Mutating a minibinder against an ABC transporter permease

The target is an ABC transporter permease from Alphaproteobacteria, or possibly one domain of it.

Target sequence: MTNYVIDGHDLSKLFDESTSPISFSEDPREHIPNKGSIIYSVWNKEEKFIYVGISGLQKSLEKRSPLSRIISHSSGRRSGNQFCVYIHDFYVIPKLIKEGEYNPSIGVLDKLTKEFIHNNLFYRFVGFETDDSDAIVRSLENQIKSGALGISPILNGTTSP

Starting binder sequence: DELEELLKKFLELLDEFKDSPIFPILKARFRSVAYFYKKGNPEFVIFLLKIHIKEIEDYLKKQ

Structure prediction before any mutation:
């Protein structure tokens, strides 16, 4: 049994296999609250921890939108979206090359990234609704990326690719 | 050499736009290119650079 506590916050729902991950093909509005902030973990079909992120960072409490980063990732659009860039470069492009597609149309790359995310990736999250929820999730993200829990995300850890 | 030429061009874009709102995306694209460069796969790096440079240039034309 692994202890997933950082600064008194229990993050077991972010990592515990007994917590069912959510597919990116599902409507995130059915799961993600419409207030506060979240920290989320992204997993592949082999249950590898590949990415950690945060959302709901607007300064004004009533403007916080924890959904926004999940919706952005789910779109596959690589403009303004570090996660989609990494998925594209590390998983989508190598697969296309392996399948013999040497010159894919640039116009379809976001669509292929979206399809990969929807078909192969899942997420878990933990929410915080206090006024300082933005500071909490920023601190937790930095500590997880640095390996504070003994696990680091493959794509965006501090020693990541 | 084509790899060197493309890397120079990408680094020039990165430096030119380091105060731009697109800089986080440029950094993400460079981080992945650098990873594959360190793995010693020059054909793949050339392929990635062509995609990234083309898309960044197209994005800047729309701004």
């Amino acid at each position: 049994m692994t202890n997933y506590v950082i600064d008194g916050h229990d993050l077991s729902k972010l990592f515990d296999e007994s917590t069912s991950p959510i597919s990116f093909s599902e409507d995130p509005r059915e799961h993600i609250p419409n207030k506060g902030s979240i920290i989320y973990s992204v997993w592949n079909k082999e249950e590898k921890f590949i990415y950690v992120g945060i959302s709901g960072l607007q300064k004004s409490l009533e403007k916080r939108s924890p959904l926004s980063r999940i919706i952005s990732h789910s779109s596959g659009r690589r403009s303004g979206n570090q996660f989609c860039v990494y998925i594209h470069d590390f998983y989508v492009i190598p697969k296309l090359i392996k399948e013999g597609e040497y010159n894919p149309s640039i116009g379809v790359l976001d669509k292929l990234t979206k399809e990969f995310i929807h078909n192969n990736l899942f997420y878990r999250f933990v929410g915080f609704e206090t006024d300082d929820s933005d500071a909490i999730v920023r601190s937790l993200e930095n500590q997880i990326k640095s390996g504070a829990l003994g696990i680091s995300p493959i794509l965006n850890g501090t020693t990541s690719p | 050499d084509e790899l060197e030429e493309l890397l120079k061009k990408f680094l020039e874009l990165l430096d030119e736009f380091k105060d731009s709102p697109i800089f986080p995306i440029l950094k993400a694209r460079f981080r992945s290119v650098a990873y594959f460069y360190k793995k010693g796969n020059p054909e793949f790096v050339i392929f990635l650079l062509k995609i990234h440079i083309k898309e960044i240039e197209d994005y800047l034309k729309k701004q």

Every structure and outcome here is predicted, and none rests on a binding measurement.

Round 1. With the starting binder as the baseline, what does E55->K in its third helix do?

Prediction: The variant underperforms the baseline in silico by a wide margin. Binder E55 forms a salt bridge with target R78 and rests against target I106. With lysine there, the binder cannot be placed on the target with confidence. A likely reason is that the mutation turns an attraction to R78 into a repulsion between positive charges. The baseline stays.

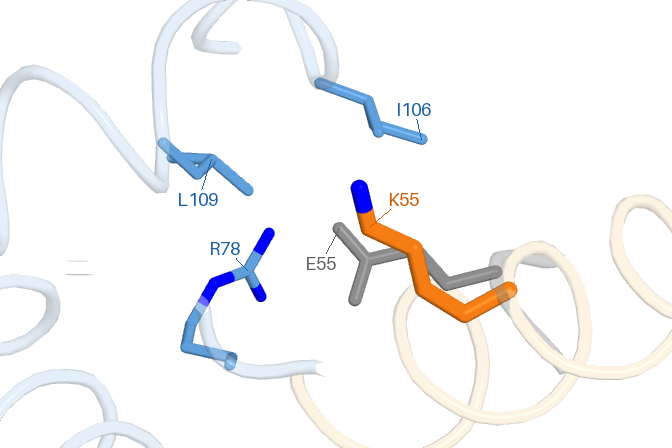
E55->K is overlaid on the earlier pose near target R78, I106 and L109, with the old side chain in gray, the new one in orange and target residues in blue. Each close-up shows one of several predicted models, with close polar atoms joined by dashes; the text follows the consensus of the predictions, so the two can differ.

Round 2. What happens when R31->Y and Y35->M in the binder's second helix are combined with E55->Q?

Prediction: This combination severely underperforms in silico and is dropped. In the baseline, binder R31 hydrogen bonds to the backbone of target G157, binder Y35 lies against target F90, and binder E55 pairs with target R78. The variant has no reliable pose, and with three contacts altered at once, no single mutation can take the blame.

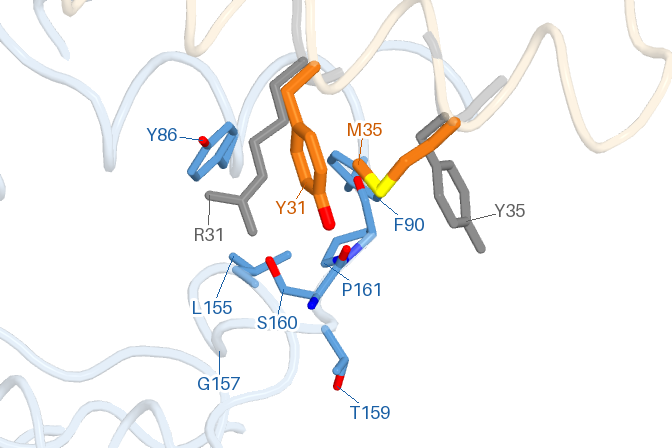
R31->Y and Y35->M are overlaid on the earlier pose near target Y86, F90, G157 and P161.

Round 3. How does the binder fare with I25->Y and R29->K in the second helix, again with E55->Q?

Prediction: It underperforms in silico, so the baseline holds. Binder I25 originally touches target N81, while binder R29 lies against target V85, close to the like charge of target R78. Tyrosine adds bulk, lysine keeps the positive charge, and glutamine gives up the salt bridge. No dependable pose emerges to separate these effects.

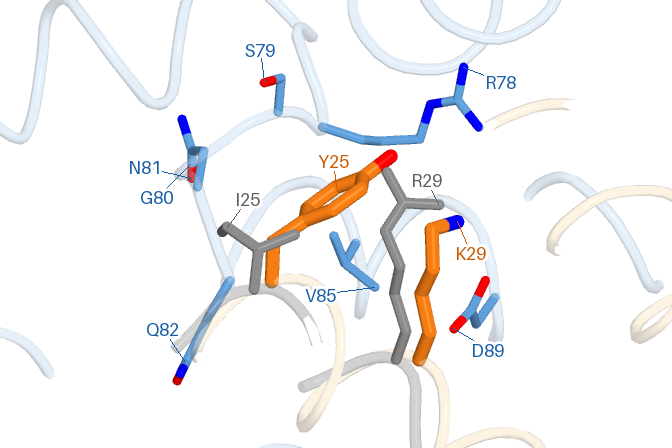
I25->Y and R29->K are shown with target R78, N81, Q82 and V85.

Round 4. What comes of F47->V in the third helix?

Prediction: The variant outperforms the baseline in silico. Binder F47 touches target I93, I97 and Y102, whereas valine touches only Y102. Nearby, binder I51 gains a contact with target Y102, and binder E55 loses its contact with target I106. The smaller side chain may let the helix settle more comfortably against this hydrophobic patch. F47->V is carried forward in the new baseline.

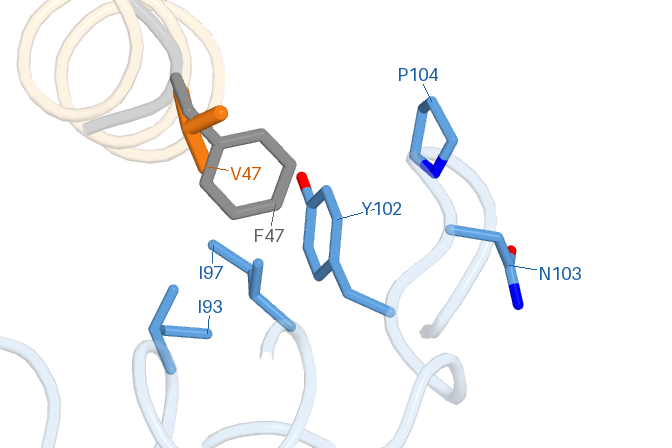
F47->V is shown with target I93, I97 and Y102.

Round 5. How does Y35->N in the second helix affect the design?

Prediction: Asparagine underperforms tyrosine in silico. The ring of binder Y35 lies against target F90 and P161, while asparagine only grazes target Y86 and L155. Among other shifts, binder S32 loses its packing against target D89, and binder V47 loses target Y102. A short polar side chain probably cannot cover the nonpolar surface that the ring does. Y35 stays.

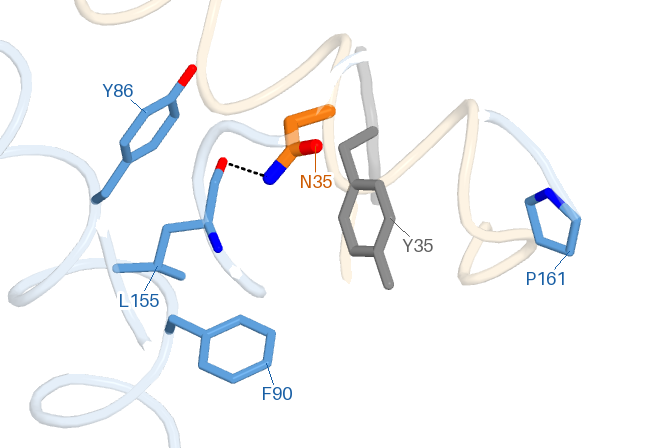
Y35->N is shown with target Y86, F90, L155 and P161.

Round 6. What if the third helix takes F44->H, I51->S and E55->Q together?

Prediction: In silico, the trio underperforms by a large margin and is set aside. In the baseline, binder F44 contacts target I93, P94 and I97, and binder I51 nestles among target H88, I93, Y102 and L109. The variant cannot be positioned reliably. Making both side chains more polar while removing the salt bridge to target R78 plausibly leaves this helix too little to hold on with.

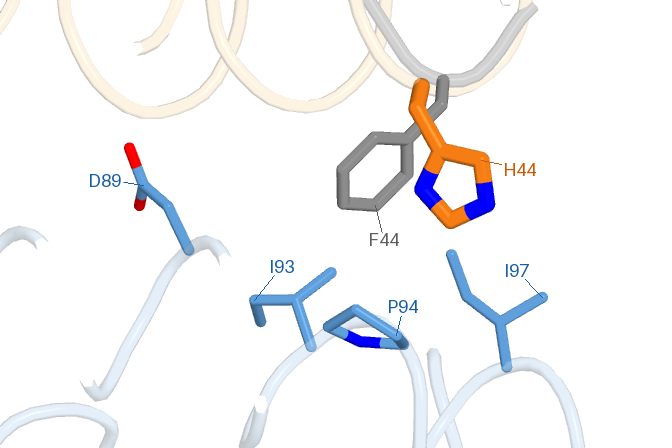
F44->H is overlaid on the earlier pose near target I93, P94 and I97.

Round 7. What does R31->Q in the second helix do?

Prediction: The variant greatly underperforms in silico. In the current baseline, binder R31 lies along target Y86 and hydrogen bonds to it. Glutamine can also form hydrogen bonds, but it is shorter and uncharged, so arginine's reach or charge may be what matters. The variant's pose is too uncertain to show which. R31 is retained.

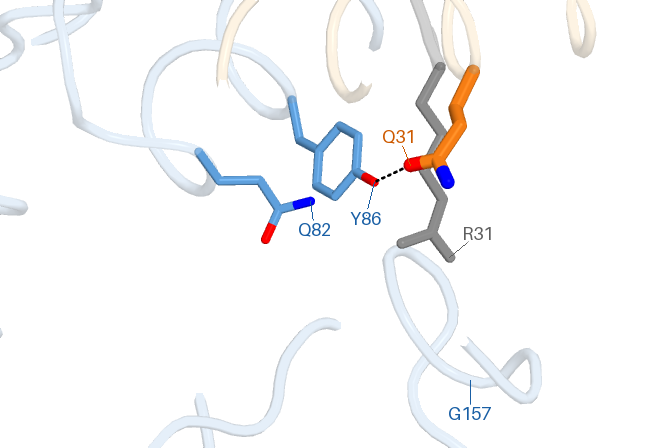
R31->Q is shown with target Q82, Y86 and G157.

Round 8. What is the effect of E55->Q on its own?

Prediction: This single mutation underperforms sharply in silico and is not kept. The salt bridge from binder E55 to target R78 becomes a hydrogen bond, and binder V47 and I51 both lose target Y102, although binder L48 gains target I93. Glutamine is nearly the same size as glutamate, which points to the negative charge as the important feature. That reading fits round 1, and the lost charge may have contributed in rounds 2, 3 and 6.

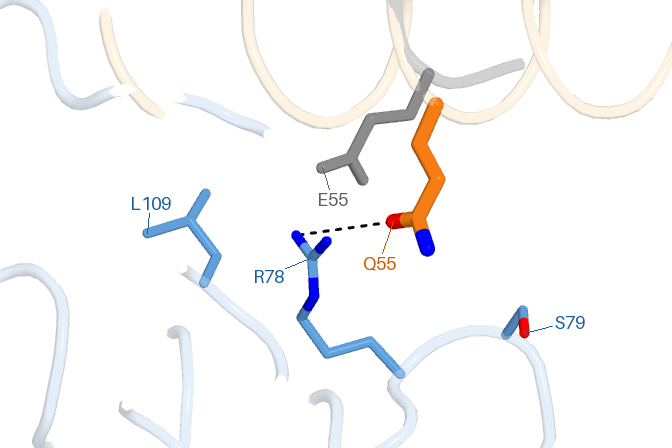
E55->Q is shown with target R78, S79 and L109.

Round 9. How does the design respond to I51->L in the third helix?

Prediction: Leucine underperforms isoleucine in silico. Binder I51 contacts target H88, I93, Y102 and L109, and leucine keeps only L109. Binder R29 also ceases to sit close to target R78, but any relief from that appears insufficient. The two side chains are hydrophobic isomers, so the position of the branch probably decides the fit. The baseline keeps I51.

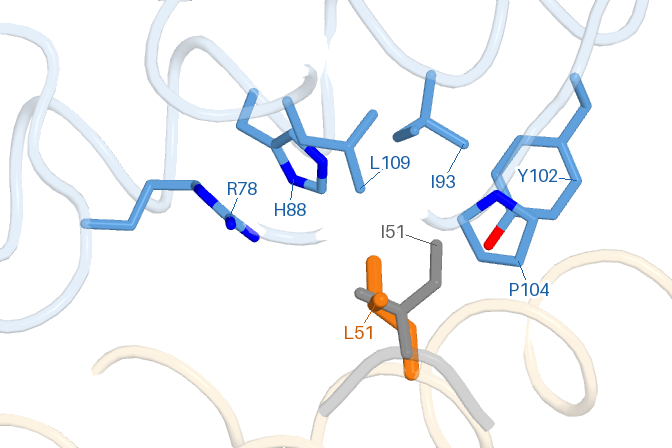
I51->L is shown with target H88, I93, Y102 and L109.

Round 10. What follows from R31->M and F36->Y in the second helix, plus F44->E in the third?

Prediction: The set underperforms heavily in silico and is discarded. Methionine cannot reproduce the hydrogen bond from binder R31 to target Y86. Tyrosine adds a hydroxyl where binder F36 meets target D89 and F90, and glutamate brings a charge to where binder F44 meets nonpolar target I93, P94 and I97. Any of these could hurt, and there is no trustworthy pose to inspect.

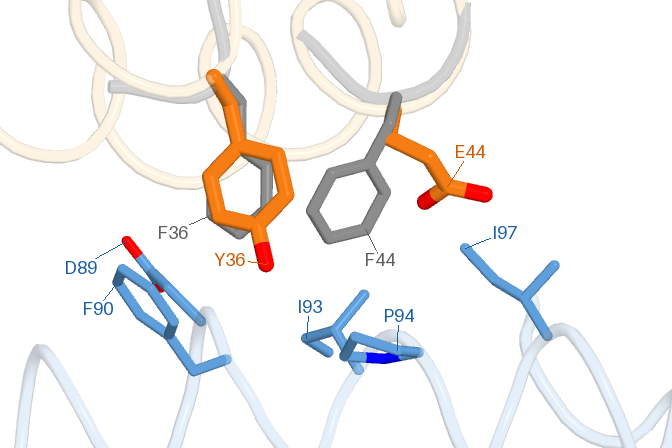
F44->E and F36->Y are overlaid on the earlier pose near target D89, F90, I93, P94 and I97.

Round 11. What about R31->W and S32->F in the second helix, with F44->Q in the third?

Prediction: Against the baseline, this variant strongly underperforms in silico. The small binder S32 fits against target Y86 and D89 and hydrogen bonds to D89. Phenylalanine cannot make that bond and may crowd the site. The other mutations replace the binder's arginine beside target Y86 and its ring beside target I93, P94 and I97. No convincing pose is found, the causes remain entangled, and none of the three is kept.

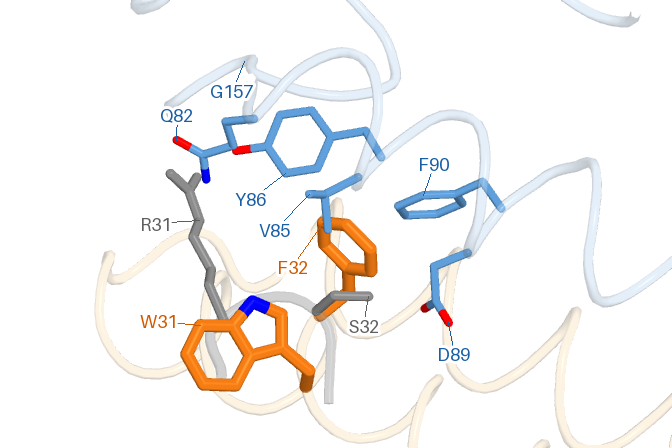
S32->F and R31->W are shown with target Y86, D89, F90 and G157.

Round 12. What does R29->Q in the second helix bring?

Prediction: The variant outperforms the baseline in silico by a wide margin. Binder R29 touches target V85 but holds a positive charge near target R78, while the neutral glutamine only brushes target V85 and D89. Elsewhere, binder P24 gains a backbone hydrogen bond to target Q82, binder A28 meets target V85, and binder R31 bonds to the backbone of target G157, though binder F36 loses target D89. Removing the repulsion, which the lysine of round 3 would have preserved, probably lets the helix seat better. R29->Q joins F47->V in the baseline.

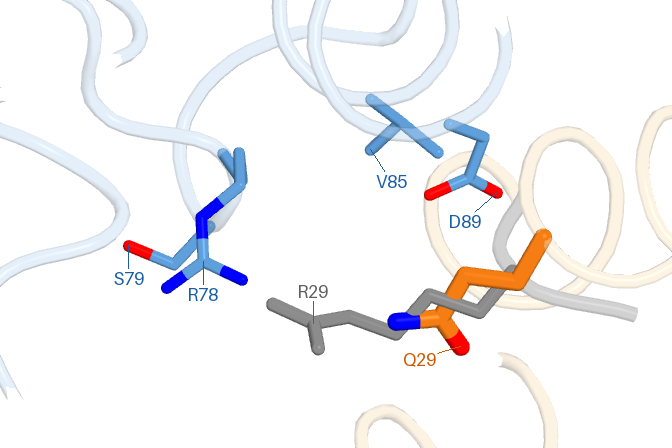
R29->Q is shown with target R78, S79, V85 and D89.

Round 13. What happens when K39->E reverses a charge in the second helix?

Prediction: The variant roughly matches the baseline in silico. Neither lysine nor glutamate makes a lasting contact with the target here, which probably explains the indifference. The mutation is not adopted.

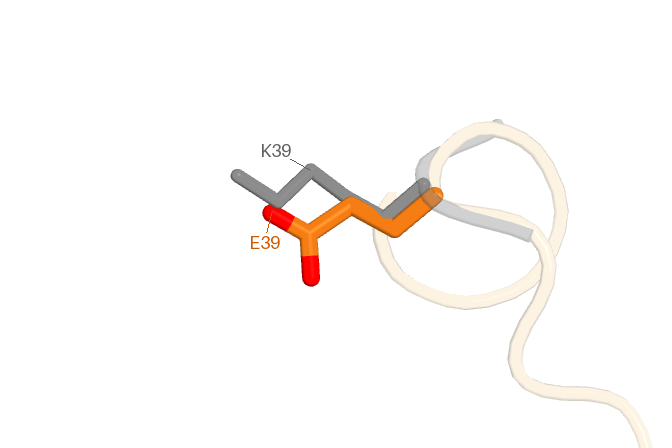
K39->E is shown, with no target residue close enough to draw.

Round 14. How does the neighbouring mutation K38->D fare?

Prediction: In silico, the two designs are about level. Binder position 38 has no consistent target partner before or after the change, so its charge seems to matter little. K38 stays.

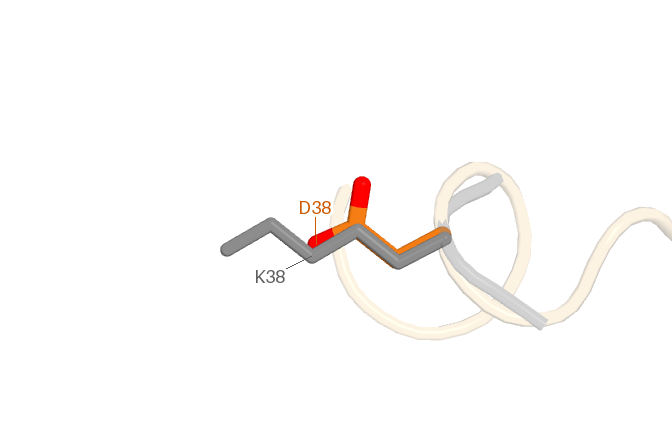
K38->D is shown, with no target residue within drawing range.

Round 15. What does P42->D in the third helix do?

Prediction: Performance in silico is essentially unchanged. Proline and aspartate differ in charge and backbone flexibility, but neither engages the target steadily from this position. The baseline keeps P42.

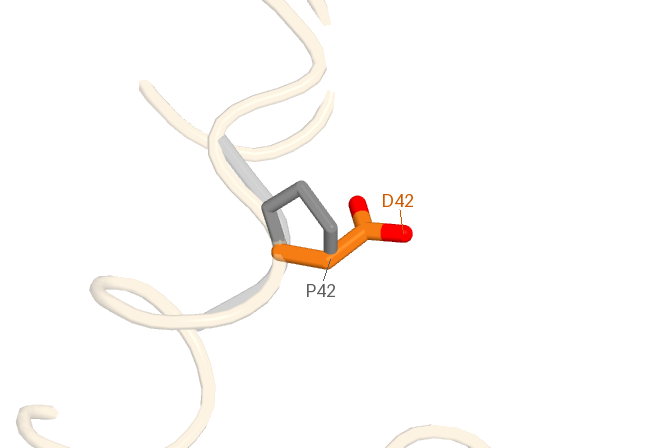
P42->D is shown, with no target residue near enough to appear.

Round 16. What results from E43->P, F44->V and K62->N together in the third helix?

Prediction: The combination outperforms the baseline in silico, and all three mutations are kept. Binder V44 retains the contacts of F44 with target P94 and I97 but gives up I93. Binder position 43 goes from no stable contact to grazing target I97, and position 62 has no steady partner either way. New contacts join binder I25 to target V85, binder F36 to target P94, and binder V47 to target I93. Unlike the histidine, glutamate and glutamine tried at position 44, valine is nonpolar, which may suit this patch, but no mutation here can be credited individually.

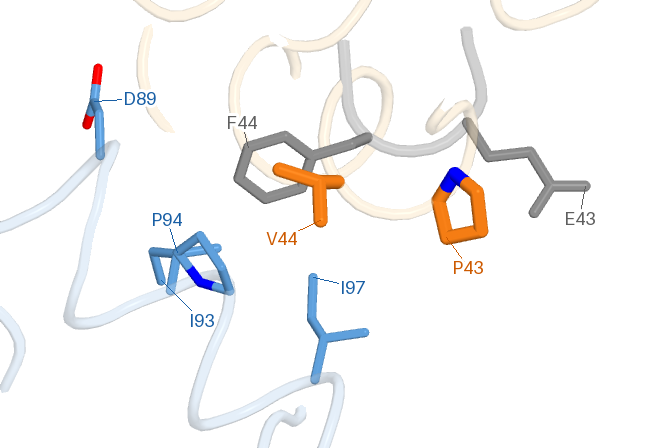
F44->V and E43->P are shown with target D89, I93, P94 and I97.

The best design overall carries R29->Q, E43->P, F44->V, F47->V and K62->N. It far outperforms the starting binder in silico, and its interface is predicted with confidence.

Final binder sequence: DELEELLKKFLELLDEFKDSPIFPILKAQFRSVAYFYKKGNPPVVIVLLKIHIKEIEDYLKNQ

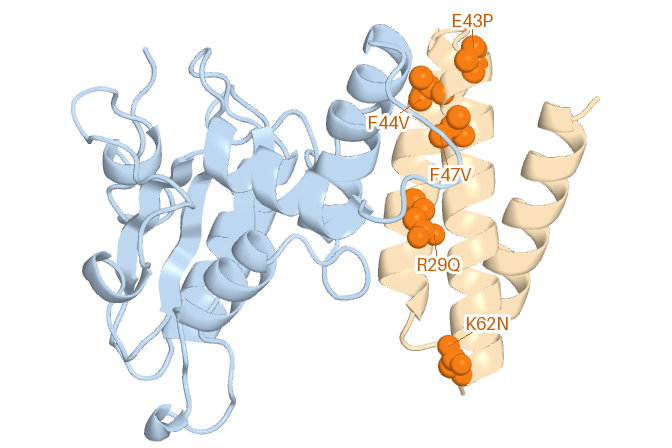
The whole final complex is shown with the target in pale blue, the binder in pale orange and the side chains that differ from the start as orange spheres.

What does this target want from a binder? Around target R78, the predictions favor a negative charge at binder position 55 and a neutral glutamine at position 29. Along the hydrophobic patch of target I93, P94, I97, Y102 and L109, they favor compact nonpolar side chains on the binder's third helix: valine at 47, isoleucine at 51 and, less certainly, valine at 44.

On the second helix, the predictions favor arginine at binder position 31, reaching target Y86 and the backbone of L155 and G157, and tyrosine at 35, against target F90 and P161. Binder S32 and H52 hydrogen bond to target D89 in the final model, and binder I25, A28, F36 and L48 add packing, though none of these is tested alone. Positions 38, 39 and 42 appear tolerant. The changes to avoid, as predicted, are neutralizing or reversing the charge at 55, placing a positive charge at 29, shortening R31 or Y35 to a polar amide, and altering the branching at 51. Polar residues on the hydrophobic patch and bulk at 32 also look unfavorable, although that evidence comes only from combined mutations.